Engineer: The target is a NUDIX hydrolase from Gemmatimonadaceae.

Target sequence: MPHFTYVLALLFTEDRRRVVLMHKTRPAWQAGRVNALGGKLLPGESALDAARREVREEAGVDVATWEEFLVWDDPVYRMHAVRAFDAAAHGARTAEDQAVFLADAAALPPNVIDNLRWLVPLALDRDVAAPVAVRSAAPEGSGLTEPPPNG

Starting nanobody sequence: QVQLVESGGGLVQAGGSLRLSCTASGRINSDYIMAWFRQAPGKERDRVSAIDLSTGSTWYHDSVKGRFTISRDNAKNTVYLQMNSLKPEDTAVYYCAASDDWQSIVYNKYEYWGQGTQVTVSS

A model of the two together, with the target as the first chain:
């Protein structure tokens, strides 16, 4: 069983045309990139409740209804990708230290983290039965591809 | 900026024990995740154990579960790996790694690495 659990939260406008994203300043390898909202699950917290809490903390809006569309399993962690379609997205604002904005869901910024380029279209695909199960490419614990430390 | 220095490696007979230490220079806070990796000759570097300093949660690779224990001493900026019931298969260079963000685990990209310490288990 994974010991670390996280949520990635895709909040769309009600018409599904725009998605709330975040300009990243940390971690260092994401600085200057764009990613979705999300965070760690607290002890005993469901992924859906974690998304509601994280979105309120990061974007200042309260969205009560979330749906899991993808579960990513890795030997070390499990990431729950969840989506919501809610007019509250129009009120999303920077509530913490990383800037939050609405982006065109069909024309994502060029600097998004790579997996958003398939996660966002997947979240919008009405023909796919949710949730989708995904596993990390290196199931035997050898998923380490870090270069030597830069510094 | 964080620098990590491992210590405690050496030669030990099968069934023996070693305790590795990883001391961080620079500022570490409770948001950090710290991990141990190992790399045997001719193999890729594998995840061994990790600890989330904010929650206290730990993780162990199945091959070491029950034999290895990760722990921390915040006052000394140090993370330990207690290795018991060592086997020849545990022979490897052991690396300490650290990251200041949970997303580094999800993307398997730690920002800070030590230089490694050799552990050799003779049969």
């Amino acid at each position: 069983m994974p010991h670390f659990t996280y949520v990635l939260a895709l909040l769309f406008t009600e018409d599904r045309r725009r998605v709330v994203l975040m300009h990243k300043t940390r971690p260092a390898w994401q600085a200057g990139r764009v990613n979705a909202l999300g965070g760690k699950l607290l002890p005993g917290e469901s992924a859906l409740d974690a998304a509601r809490r994280e979105v309120r903390e990061e974007a200042g809006v309260d969205v009560a209804t979330w749906e899991e569309f993808l579960v990513w399993d890795d030997p070390v962690y499990r990431m729950h990708a969840v989506r919501a379609f809610d007019a509250a997205a129009h009120g999303a604002r920077t509530a913490e230290d990383q800037a939050v904005f609405l982006a065109d869901a069909a024309a994502l910024p060029p600097n998004v983290i790579d997996n958003l380029r398939w996660l966002v279209p997947l979240a919008l695909d009405r023909d796919v039965a949710a949730p989708v199960a995904v596993r990390s490419a290196a199931p035997e614990g050898s998923g380490l591809t870090e270069p030597p430390p830069n510094g | 900026q964080v620098q990590l220095v491992e210590s405690g490696g050496g030669l030990v007979q099968a069934g023996g024990s070693l305790r590795l230490s990883c001391t961080a220079s620079g500022r570490i806070n409770s948001d950090y995740i710290m991990a141990w990796f190992r790399q045997a000759p001719g193999k890729e570097r594998d995840r061994v154990s990790a600890i989330d300093l904010s929650t206290g949660s730990t993780w162990y690779h199945d091959s070491v579960k029950g034999r290895f224990t990760i722990s921390r001493d915040n006052a000394k900026n140090t993370v330990y790996l207690q290795m018991n019931s060592l086997k020849p298969e545990d022979t490897a260079v052991y690396y300490c790694a650290a990251s200041d963000d949970w997303q580094s685990i999800v993307y398997n990209k730690y920002e800070y690495w030590g230089q490694g310490t050799q552990v050799t288990v003779s049969s």

Every structure and outcome here is a computed prediction, with no binding measurements behind it.

Engineer: The first variant is E111D, numbering sequentially along the chain. The binder's Glu111, in CDR3, rests against the target's Ala28. What does shortening it do?

Analyst: It is predicted to stabilize the complex, so this variant becomes the parent. Asp111 touches the target's Pro27 and Ala28 and hydrogen-bonds to the backbone of Ala28 and Trp29. The shorter side chain probably puts its carboxylate at the right distance from that loop's amides.

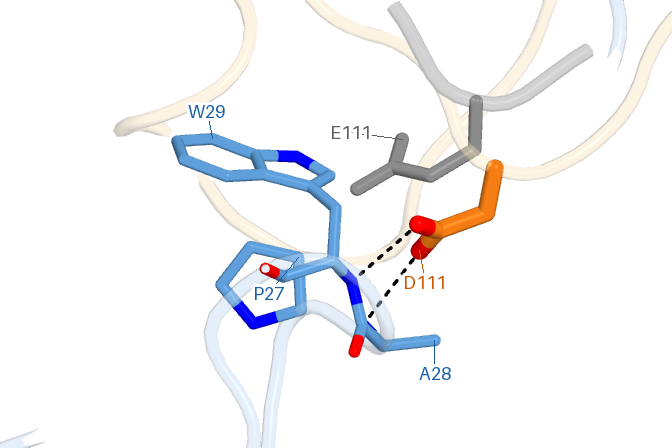
E111D beside the target's Pro27, Ala28 and Trp29, with the old side chain gray, the new one orange and target residues blue. Dashes in these pictures mark polar contacts in a single prediction; the text goes by what most predictions agree on, which may be fewer bonds.

Engineer: What about D52W in CDR2? Asp52 touches the target's Phe4 and forms a salt bridge with its Lys40.

Analyst: Predicted affinity falls sharply. The binder shifts, and Trp52 lies against the target's His3 and Val76. The salt bridge goes, as does the hydrogen bond from the binder's Ser54 to Lys40. A bulky, uncharged ring seems a poor partner for that lysine.

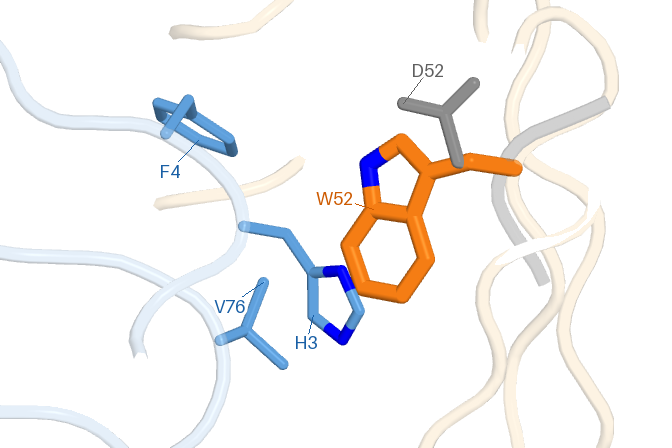
D52W with the target's His3, Phe4 and Val76, the old binder superimposed on the new pose.

Engineer: Ser104 in CDR3 hydrogen-bonds to the target's Trp29. How does S104I fare?

Analyst: It is predicted to be damaging. Ile104 only grazes Trp29, and the binder repositions. Isoleucine cannot make that hydrogen bond, and its branched side chain may be too large here.

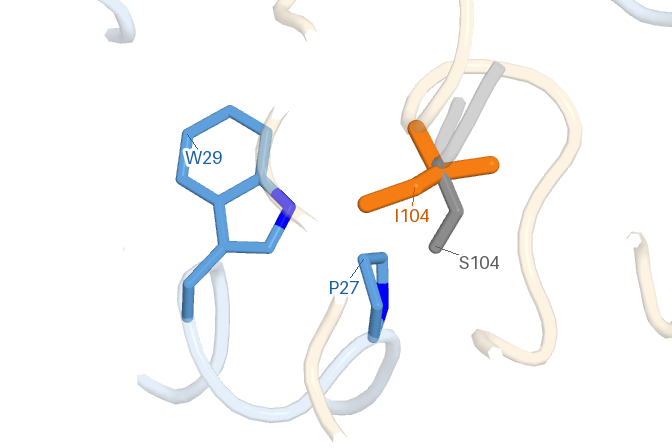
S104I near the target's Pro27 and Trp29.

Engineer: And Y110R, also in CDR3? Tyr110 only brushes the target's Trp29.

Analyst: The replacement is predicted to destabilize the complex. Arg110 finds no lasting partner, and the pose changes. So little direct contact explains little, though the tyrosine may help shape CDR3.

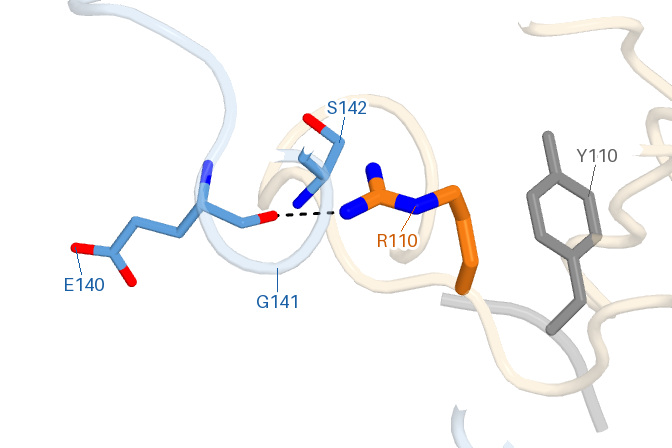
Y110R with the target's Glu140, Gly141 and Ser142.

Engineer: I105L changes only the branching of a CDR3 side chain that sits against the target's Phe4, Tyr6 and Tyr77. Does that matter?

Analyst: Yes, predicted affinity falls. Leu105 keeps Phe4 but loses both tyrosines. This aromatic patch apparently selects for shape as well as hydrophobicity.

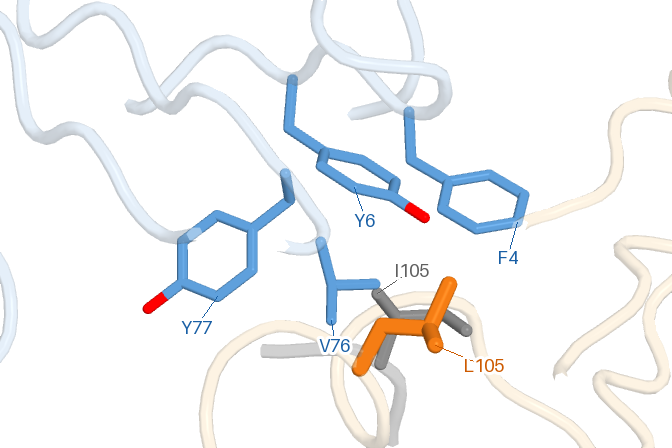
I105L among the target's Phe4, Tyr6, Val76 and Tyr77.

Engineer: In CDR1, Ile33 makes marginal contact with the target's Lys40. What happens with I33D?

Analyst: That is predicted to be advantageous, and it joins E111D in the parent. Asp33 forms a salt bridge with Lys40. Pairing that charge probably outweighs the hydrogen bonds lost by the binder's Ser54 and Ser104.

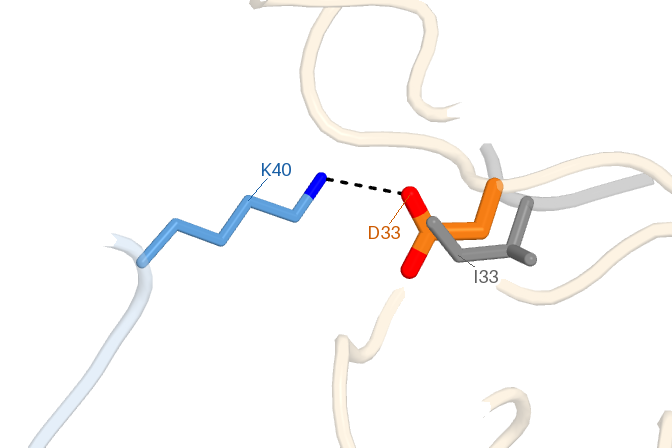
I33D next to the target's Lys40.

Engineer: Back to Tyr110 and its faint contact with the target's Trp29. How about Y110W?

Analyst: Predicted affinity drops. Trp110 makes no consistent target contact, and the binder's Asp101 loses its salt bridge to the target's Arg26. With arginine and tryptophan both falling short, tyrosine may suit the loop's own structure in a way that another aromatic ring does not.

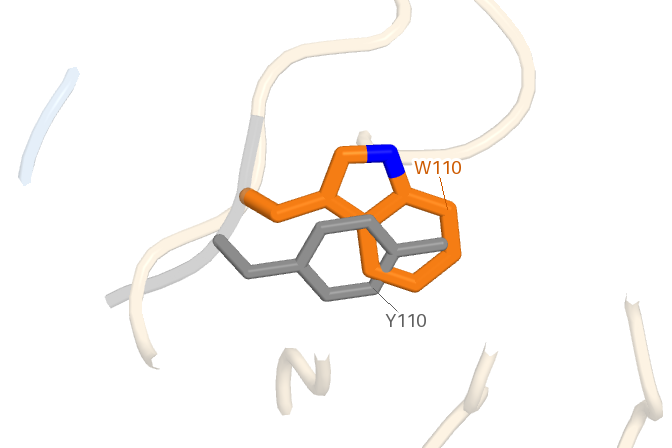
Y110W, with no target residue near enough to draw.

Engineer: D101K reverses a charge in CDR3. Asp101 touches the target's Pro27 and forms salt bridges with its Lys24 and Arg26. What follows?

Analyst: It is predicted to destabilize the complex severely. No reliable binding arrangement emerges, so the new contacts are unknown. Repulsion between the introduced lysine and that positive patch is the likely cause.

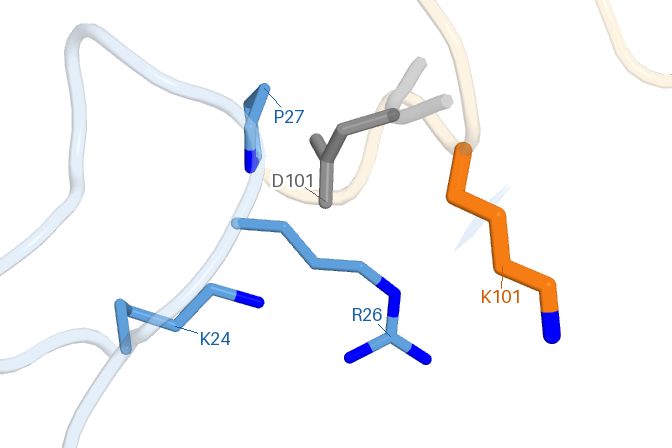
D101K with the target's Lys24, Arg26 and Pro27.

Engineer: In the current parent, Ser104 only skims the target's Pro27 and Trp29. What does S104N do?

Analyst: It is predicted to be very damaging. Asn104 does contact Pro27 and hydrogen-bond to Trp29, but the binder moves, and CDR2 loses contacts with the target's His3, Phe4 and Lys40. Isoleucine also displaced the binder, which suggests that this position needs a small side chain.

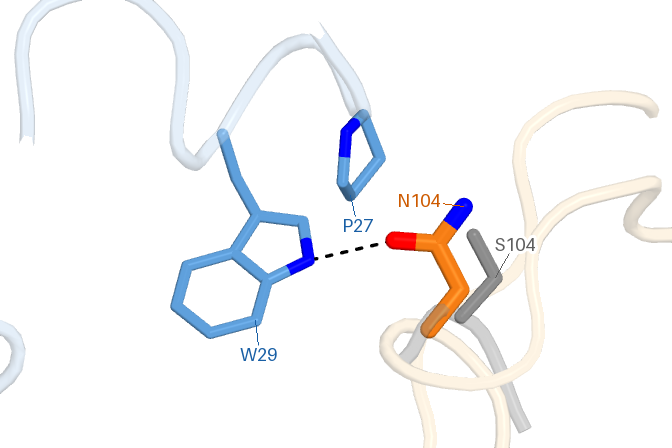
S104N beside the target's Pro27 and Trp29.

Engineer: D52E lengthens the acid that touches the target's Phe4 and pairs with its Lys40. What is the effect?

Analyst: Predicted affinity rises, and the replacement is carried forward. Glu52 still touches Phe4 and Lys40, without the salt bridge, and now reaches the target's Tyr6 with a hydrogen bond. The binder's Trp102 also picks up the target's Met79. The extra reach probably helps, while Asp33 can still balance Lys40.

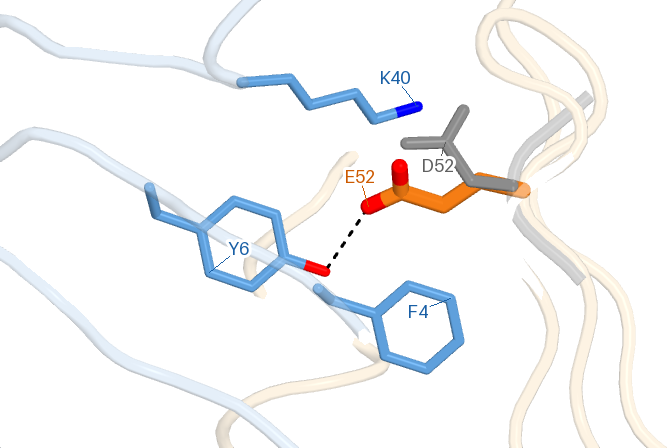
D52E with the target's Phe4, Tyr6 and Lys40.

Engineer: Lys109 in CDR3 lies along the target's Trp29 and makes a backbone hydrogen bond to it. What about K109Y?

Analyst: A large fall in affinity is predicted. Tyr109 still touches Trp29, but the hydrogen bond disappears, and the binder's Asp100 and Asp101 lose contacts with the target's Arg26. The rigid ring may unsettle CDR3 where a flexible lysine fits.

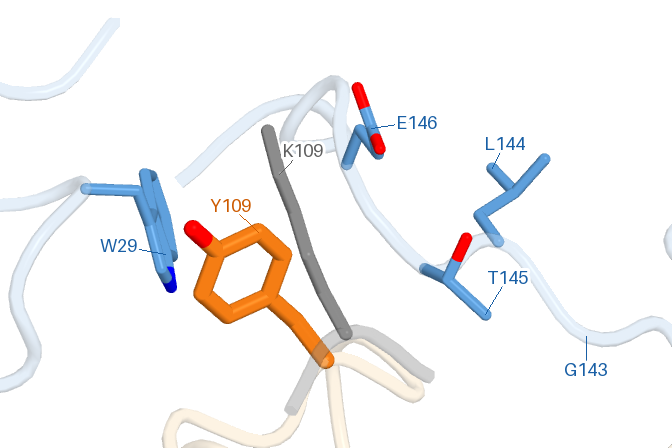
K109Y with the target's Trp29 and its stretch from Gly143 to Glu146.

Engineer: Tyr32 in CDR1 has no persistent contact with the target. Does Y32L change anything?

Analyst: It is predicted to stabilize the complex, and this variant is the new parent. Leu32 has no persistent contact either, so the interface does not account for the gain.

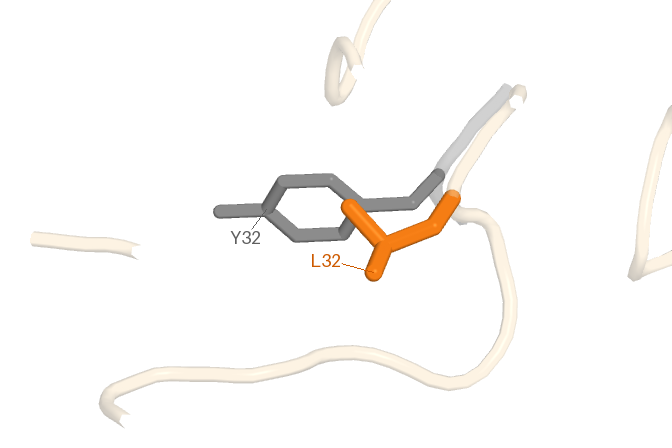
Y32L, with no target residue within drawing range.

Engineer: E52D restores the original acid. Glu52 touches the target's Phe4 and Lys40 and hydrogen-bonds to its Tyr6. How does the reversal compare?

Analyst: It is predicted to be damaging, so Glu52 stays. Asp52 regains the Lys40 salt bridge but no longer reaches Tyr6. With Asp33 present, the bond to the tyrosine appears to be worth more.

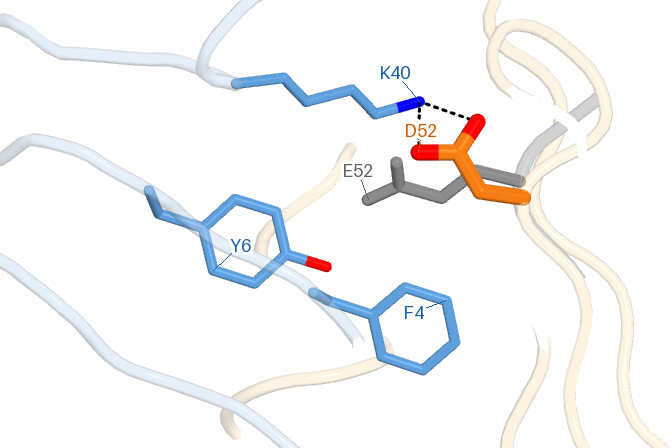
E52D beside the target's Phe4, Tyr6 and Lys40.

Engineer: Trp102 in CDR3 nestles against the target's Tyr6, Gly38, Gly39, Lys40 and Met79. What does W102M give?

Analyst: Predicted affinity falls steeply. Of those partners, Met102 keeps only Lys40. Glycines leave the strand's backbone exposed, and a broad, flat indole can probably cover that surface as a slender methionine cannot.

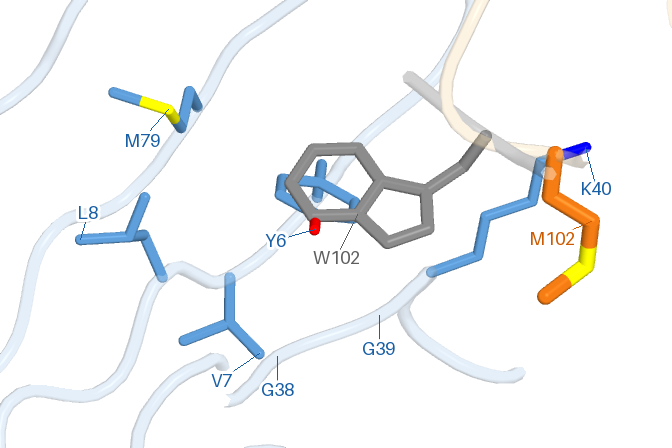
W102M with target residues including Tyr6, Gly38, Gly39, Lys40 and Met79.

Engineer: And D33W, replacing the acid that forms a salt bridge with the target's Lys40?

Analyst: That is predicted to destabilize the complex greatly. Trp33 meets the target's Phe4 instead, the binder shifts, and its Glu52 loses both Phe4 and Tyr6. Isoleucine and tryptophan both trail aspartate, which points to a preference for negative charge, and the ring probably crowds CDR2 too.

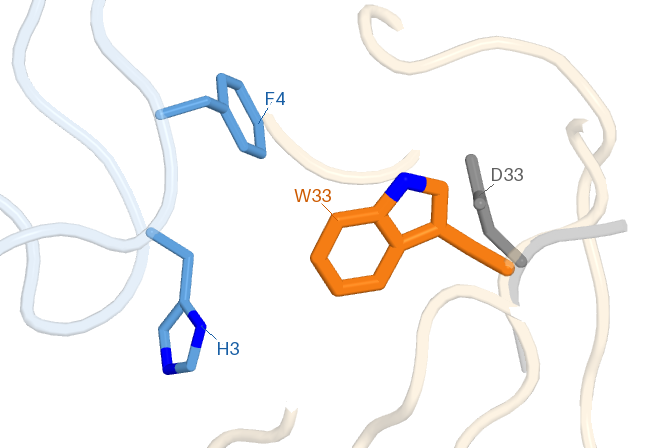
D33W with the target's His3 and Phe4, the old binder superimposed on the new pose.

Engineer: Which design is best overall?

Analyst: The one carrying Y32L, I33D, D52E and E111D. Its predicted affinity is far above that of the starting nanobody, and its interface is modelled with confidence.

Final sequence: QVQLVESGGGLVQAGGSLRLSCTASGRINSDLDMAWFRQAPGKERDRVSAIELSTGSTWYHDSVKGRFTISRDNAKNTVYLQMNSLKPEDTAVYYCAASDDWQSIVYNKYDYWGQGTQVTVSS

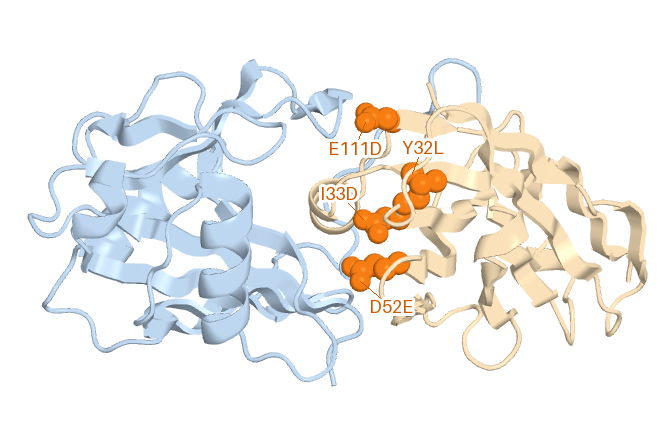
The final complex, with the target pale blue, the binder pale orange and the changed side chains as orange spheres.

Engineer: So what does this target want from a binder?

Analyst: The predictions favor acids facing its basic residues: Asp33 at the target's Lys40, and Asp101 at its Lys24 and Arg26. Length matters as well, with the longer Glu52 reaching the target's Tyr6 and the shorter Asp111 meeting the backbone of its Ala28 and Trp29.

They also favor well-fitted hydrophobic side chains, with the binder's Trp102 over the target's Gly38 and Gly39, and its Ile105 against the target's Phe4 and Tyr6. In the binder's loops, they prefer a small Ser104, a flexible Lys109 and, for less clear reasons, Leu32 and Tyr110.

They argue against tryptophan at binder positions 33 and 52, positive charge at 101, a slimmer residue at 102 and added bulk at 104, where even a new hydrogen bond does not offset the predicted loss.